# Reading a nanobody interface, edit by edit

The target, a 50S ribosomal protein L7ae-like protein from Clostridia: MQPDLQDVQFFVGLKQSTEAIKNGTAKKAYIANDADDHIRLPFVALCNEKGVPLEFCETKEKLGKDFGISVCAACAVILK

The starting binder, a nanobody (VHH): EVQLVESGGGLVQAGGSLRLSCVASGITDSFDMMAWYRQPPGNERDWVATIIDTVTVYADSVKGRFTVSRDNAKNTLYLQMNSLEPEDTATYYCWDFFEEIWGQGTLVTVSS

The two are predicted to dock like this:
């Protein structure tokens, strides 16, 4: 599923996404179903703990494409 | 420059307990997402557990037996291992997700 990014700020990648979720600036988060367990499971748990809505994307490749980057991405967030 | 040093490994009988430490040295503002991995002899490195902010997550194989904790004042990550089994034998490593560095590892041997 491709998010609507018009007029929306976002981050792609584990470090920036995690910081936004921790700091309360993330509106919604995205995680790839094929992300490794060592990334996916903690990321899901953090979103649940902080109350950030989370959408699962099919693959890292699709998530990267949906956010307009040329590489795969395990996770991303859109900002409030 | 951040370095990670694991300690606390050793020989223990099945059913026993052991506590590992991972001390971070140097200046870092990203000790927020840390993990334990292990590498059994002749095998690939496997994820064990992650702590991120105040949330801990465990691999199914160690859930209920291992506990991760952190002392931010000492820049130290701990792994409490209880009810140890021979398949827990491995070199245990800590990993800093944001600095992308490994520790040197500490060997844990569990005998039957």

The site was helical, with a nonpolar patch of target residues (L14, I39, L41, P42, F43, A45, L46) alongside polar and charged ones (K15, T18, E19, K22, H38, E49, K50). The binder met it with all three CDR loops and framework residues Y37 and W47. Residues are numbered sequentially along each chain, without an antibody numbering scheme.

All structures and binding outcomes here were computed, and none was measured. Each trial edited the best design so far, called the reference, and its edits were carried forward only if the variant replaced that reference.

## 1. D53Q + V55R

In the binder's CDR2, D53 lay against target K22 and formed a salt bridge with target K50, while V55 rested on target A45, L46 and E49. With D53Q + V55R, the binder might well have bound far less avidly, according to the predictions. No reliable pose emerged. Removing an acid and adding a long cation near two lysines could both have been costly.

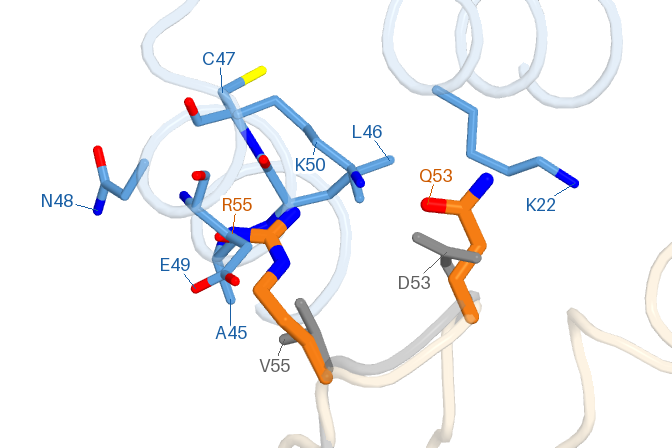
D53Q + V55R, laid onto the earlier pose near target K22, E49 and K50, with old side chains gray, new ones orange and target residues blue. Dashes in these pictures mark polar contacts in a single prediction; the text counts only contacts that most of the models share.

## 2. M33V + T50M

Binder M33, in CDR1, touched target L14, and binder T50, in CDR2, touched target P42. Following M33V + T50M, predicted binding was much weaker, and the binder could not be placed with confidence. Valine may have been too short and methionine too long, but no contacts were available to check this.

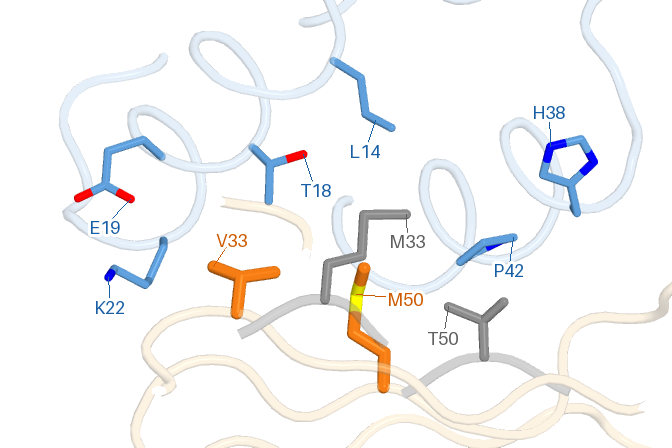
M33V + T50M near target L14, H38 and P42.

## 3. T50A + D53S

These edits trimmed the binder side chains that met target P42 (T50) and target K22 and K50 (D53). It seemed from the modelling that T50A + D53S left affinity far lower. The pose was again uncertain, plausibly because the variant gave up both packing surface and a charge pair.

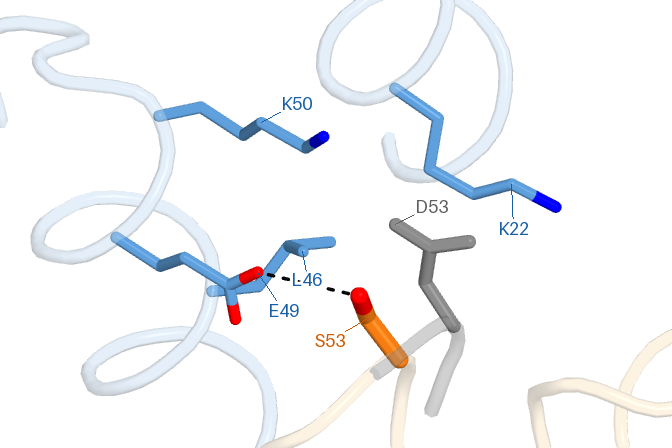
D53S near target K22, E49 and K50.

## 4. V55A + F97T

Binder V55 covered target A45, L46 and E49, and F97, in CDR3, leaned on target L14 and I39. In silico, V55A + F97T raised affinity, and the variant became the reference.

A55 kept target A45 and made a backbone hydrogen bond with target E49. That glutamate also gained a hydrogen bond from binder T54, although the like-charged binder D53 now sat close by. T97 only grazed target L14 and I39. Smaller side chains may have let the loops settle better.

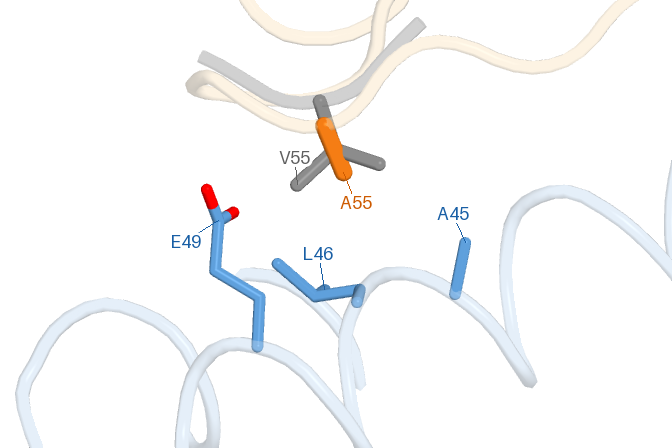
V55A beside target A45, L46 and E49.

## 5. M34I + A55V

Binder M34 had no lasting target contact, while A55 met target A45 and hydrogen-bonded to target E49. Bearing M34I + A55V, the binder was predicted to bind with roughly unchanged strength, so the reference stayed.

I34 made no steady contact either. V55 regained its packing on target L46 and E49, while the hydrogen bonds to E49 and the nearby charge repulsion disappeared. These gains and losses may have cancelled.

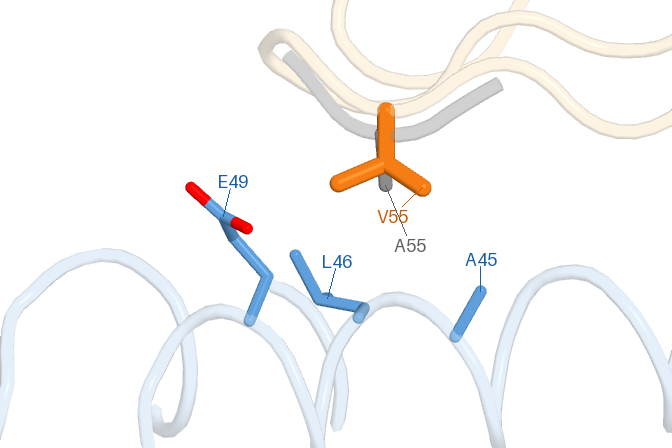
A55V beside target A45, L46 and E49.

## 6. D53P + F98W

Binder D53 paired with target K50, and F98, in CDR3, lay across target L14, K15 and T18. The D53P + F98W variant's computed affinity sank far below the reference's, with no dependable pose. Proline removes the charge and constrains the backbone, while tryptophan needs more room. Either could have been responsible.

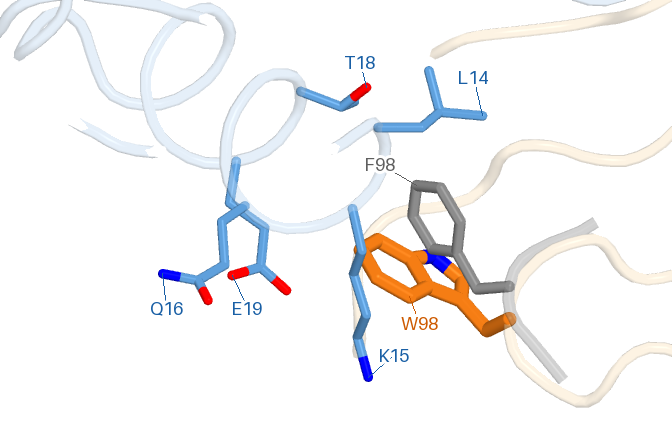
F98W, laid onto the earlier pose near target L14, K15 and T18.

## 7. M33F + T50L

Binder M33 now touched target L14 and P42, and binder T50 touched only P42. With M33F + T50L, the binder was expected to bind more avidly, and this variant became the reference.

F33 added target I39 to the methionine's contacts. L50 added target H38, which binder W47 released. Binder A55 also reached target L46, and a like-charge approach between binder D53 and target E49 gave way to one between binder D32 and target E19. Together, the two hydrophobic side chains probably covered the nonpolar patch more fully.

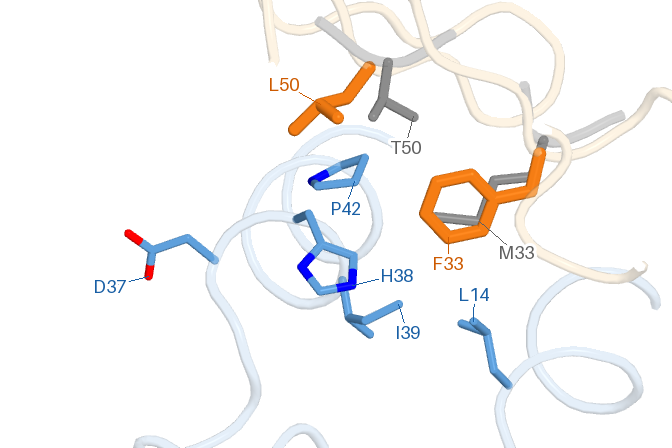
M33F + T50L against target L14, H38, I39 and P42.

## 8. A55V + T97D

Binder A55 touched target A45 and L46 and hydrogen-bonded to target E49, while T97 skimmed target L14 and I39. Following A55V + T97D, modelled binding was weaker.

V55 met target A45 and E49, binder T54 lost its hydrogen bond, and D97 only brushed target L14. A carboxylate is costly to strip of water beside nonpolar residues, which may explain the decline, though T97D was not tried alone.

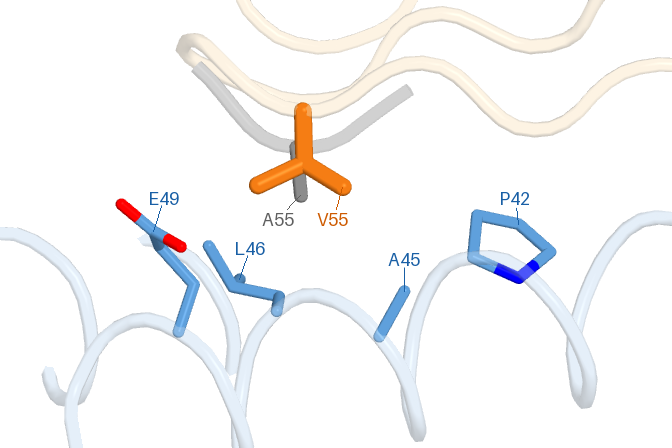
A55V near target A45, L46 and E49.

## 9. A55V + F98Y

Binder A55 sat at target A45, L46 and E49, and F98 spanned target L14, K15 and T18. It seemed that A55V + F98Y left predicted affinity about where it was, and neither edit was kept.

Y98 retained all of the phenylalanine's partners, suggesting room for a hydroxyl but little use for one. V55 again traded the hydrogen bonds to target E49 for packing.

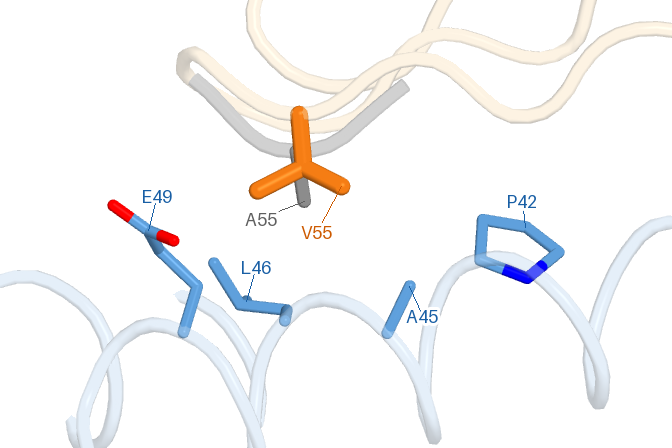
A55V with target P42, A45, L46 and E49.

## 10. L50M + I52F

Binder L50 rested on target H38 and P42, and I52, also in CDR2, fitted among target T18, P42, F43 and L46. In silico, L50M + I52F lowered affinity sharply and left no trustworthy pose. Both replacements were hydrophobic, so shape was the likelier problem, perhaps a ring crowding the space at binder position 52.

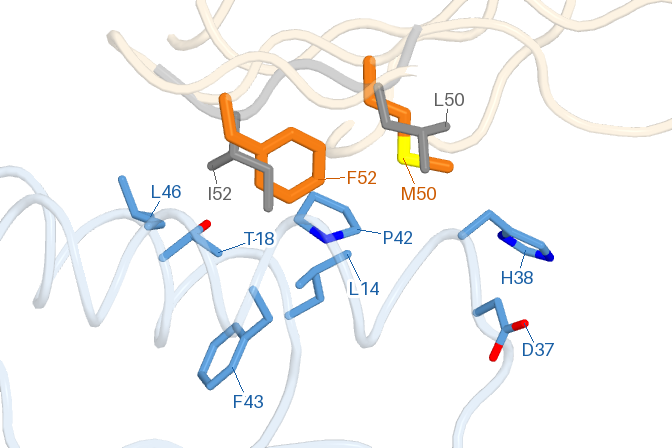
L50M + I52F near target H38, P42, F43 and L46.

## 11. F33L + F98L

Binder F33 contacted target L14, I39 and P42, and F98 contacted target L14, K15 and T18. Bearing F33L + F98L, the binder was predicted to bind less strongly.

The pose shifted. L33 met target T18, P42 and L46, L98 lost target K15, and binder L50 left target H38 and P42. Binder Y37 and I52 found new packing, apparently too little to compensate. The broad rings may have helped seat the binder.

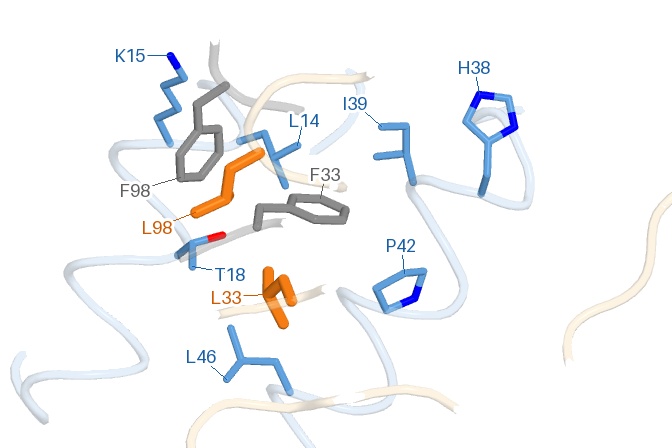
F33L + F98L among target L14, K15, T18, P42 and L46.

## 12. D32E + V57W

Binder D32 formed a salt bridge with target K22 while lying near target E19, and V57 touched target L41 and P42. The D32E + V57W variant's predicted affinity fell far below the reference's, and its placement was unreliable. Glutamate preserved the charge, so its extra reach or the bulk of tryptophan may have upset the fit.

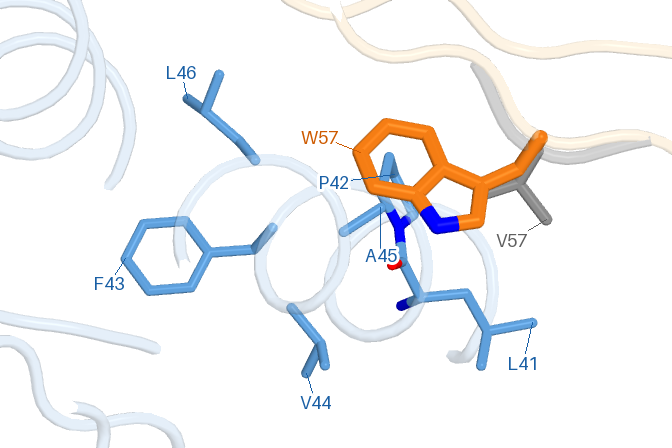
V57W, laid onto the earlier pose near target L41, P42 and A45.

## 13. F33W + D53E

Binder F33 lay on target L14, I39 and P42, and D53 met target K22 and K50. With F33W + D53E, the binder was expected to bind far less avidly. No convincing pose was found. Each edit kept the chemical class but enlarged the side chain, suggesting that at least one position had little room to spare.

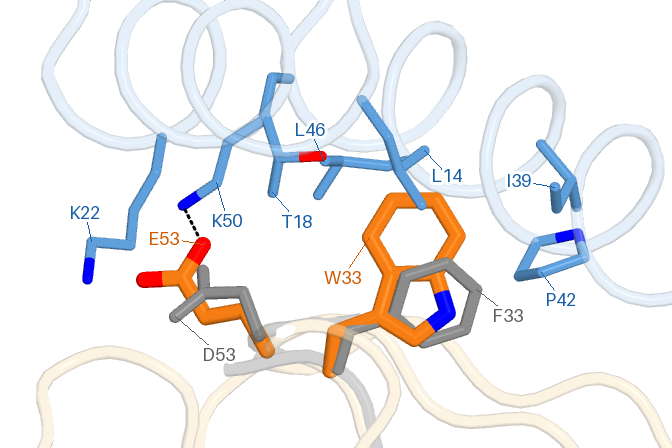
F33W + D53E near target L14, K22, P42 and K50.

## 14. F33L + A55L

These edits replaced the binder's ring over target L14, I39 and P42 and its methyl group beside target A45 and L46. Following F33L + A55L, computed binding was much weaker, with no settled pose. L33 had still allowed a pose in trial 11, so L55 may have added crowding.

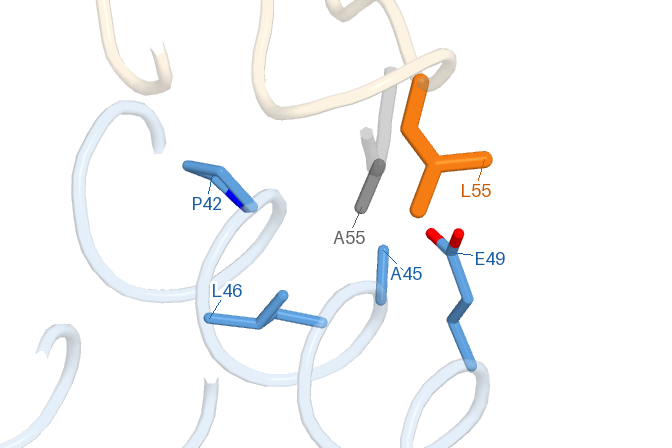
A55L near target A45, L46 and E49.

## 15. I52M + F98L

Binder I52 touched target T18, P42, F43 and L46, and F98 touched target L14, K15 and T18. It seemed that I52M + F98L left modelled affinity far lower.

M52 kept the isoleucine's partners and added target L14, while L98 lost target T18. These modest contact changes did not explain so large a drop.

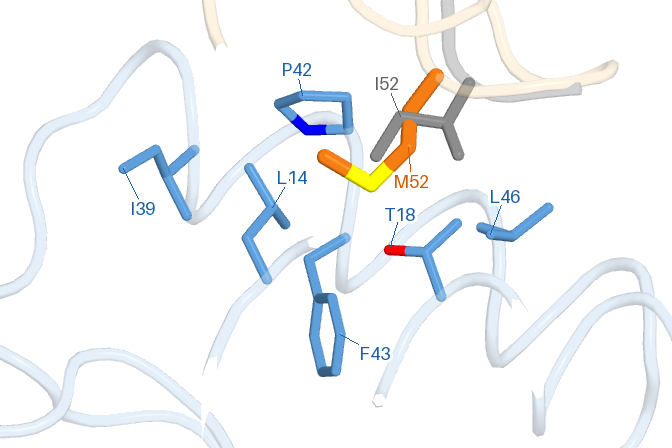
I52M among target L14, T18, P42, F43 and L46.

## 16. F33Y + L50V

Binder F33 covered target L14, I39 and P42, and binder L50 covered target H38 and P42. In silico, F33Y + L50V reduced affinity greatly.

Y33 kept target L14 and hydrogen-bonded to the backbone of target H38, but lost I39 and P42. V50 kept only P42, leaving H38 to binder W47. The new hydrogen bond probably could not repay the lost nonpolar packing.

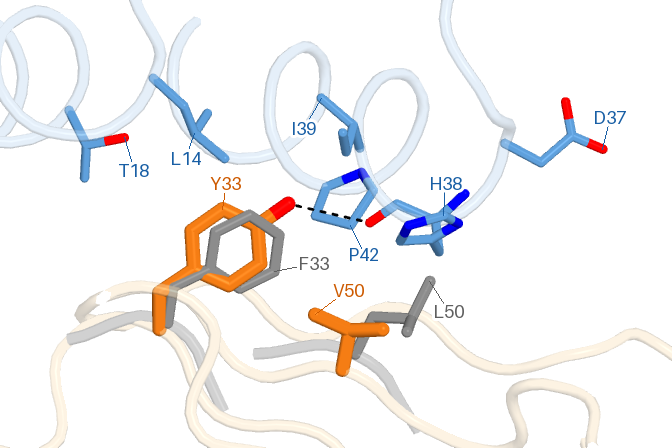
F33Y + L50V beside target L14, H38, I39 and P42.

## 17. F33Y + D53T

Binder F33 sat on target L14, I39 and P42, and D53 was salt-bridged to target K50. Bearing F33Y + D53T, the binder was predicted to bind far less strongly.

The binder moved. Y33 now met target P42 and L46 and hydrogen-bonded to target E49, which T53 scarcely reached. The salt bridges to both target K22 and K50 were gone. The hydroxyl may have favored a polar partner just as the missing charge loosened CDR2.

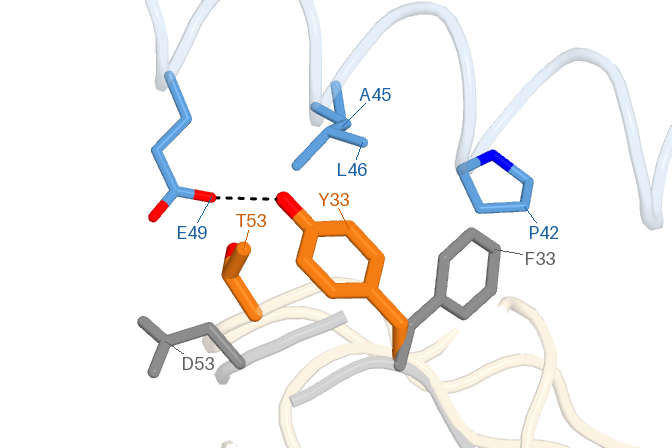
F33Y + D53T near target P42, L46 and E49, with the old binder laid onto the new pose.

## 18. I52A + A55V

Binder I52 lay among target T18, P42, F43 and L46, and A55 met target A45, L46 and E49. The I52A + A55V variant's predicted affinity rose above the reference's, and it became the new reference.

A52 kept target P42 and L46, and V55 packed against target A45, L46 and E49. Binder F33 reached target F43, T97 settled onto target L14, and binder D32 was no longer close to target E19. A smaller residue at 52 may have made room for F33, although neither edit was tried alone.

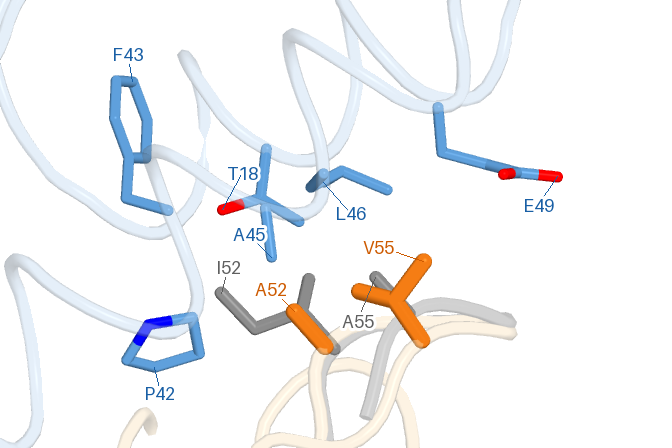
I52A + A55V near target P42, F43, A45, L46 and E49.

## 19. L50T + A52V

Binder L50 now spanned target H38, L41 and P42, and A52 touched target P42 and L46. With L50T + A52V, the binder was expected to bind far less avidly.

T50 held only target P42, and V52 gained no partners. Binder F33 lost target I39 and F43, and T97 lost its packing on target L14. Less coverage at 50 and more bulk at 52 may together have unseated the ring.

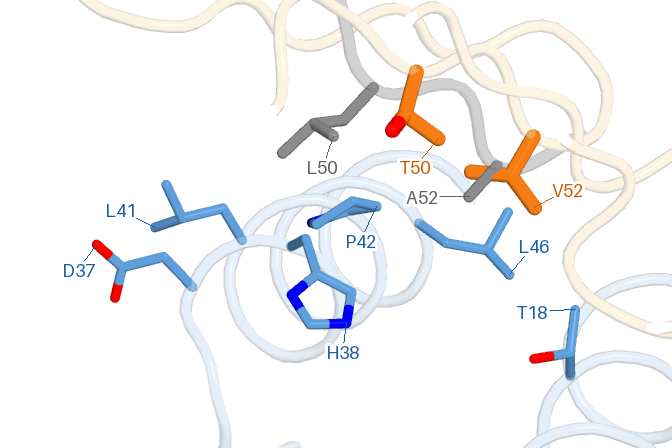
L50T + A52V near target H38, L41, P42 and L46.

## The final design

The best design came from trial 18: EVQLVESGGGLVQAGGSLRLSCVASGITDSFDFMAWYRQPPGNERDWVALIADTVTVYADSVKGRFTVSRDNAKNTLYLQMNSLEPEDTATYYCWDTFEEIWGQGTLVTVSS

It carried M33F + T50L + I52A + F97T, with position 55 back at valine. Its predicted binding was far better than the starting binder's, and its interface was modelled with confidence.

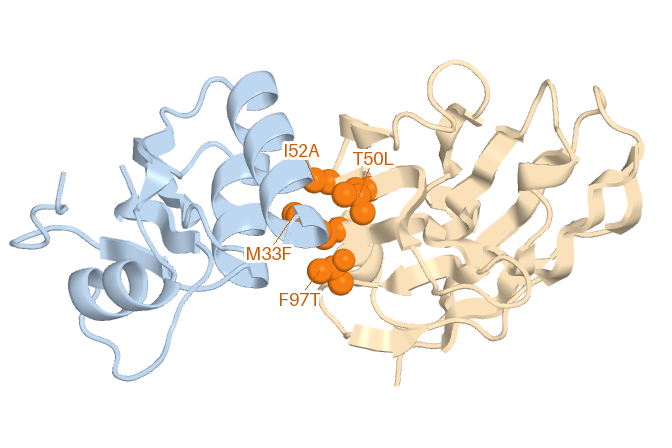
The final complex, with the target pale blue, the binder pale orange and side chains that differ from the start as orange spheres.

## What this target wants from a binder

The predictions favored a closely fitted nonpolar center. Binder F33 covered target L14, T18, I39, P42 and F43, and binder L50 covered target H38, L41 and P42, with alanine at 52 beside them. Variants with a smaller, larger or hydroxylated replacement for F33 all fared worse, as did those replacing L50 or putting phenylalanine or methionine at 52.

At the rim, the predictions favored keeping binder D32 and D53, paired with target K22 and K50. Every variant that replaced either aspartate fared far worse, even with glutamate. Binder position 55 suited alanine or valine, position 97 a small uncharged threonine, and position 98 phenylalanine or tyrosine over target L14, K15 and T18.

The changes to avoid, by these predictions, were bulk at binder positions 55 and 57, an acid at 97, and leucine or tryptophan at 98. Because edits always came in pairs, each single-position preference remains an inference.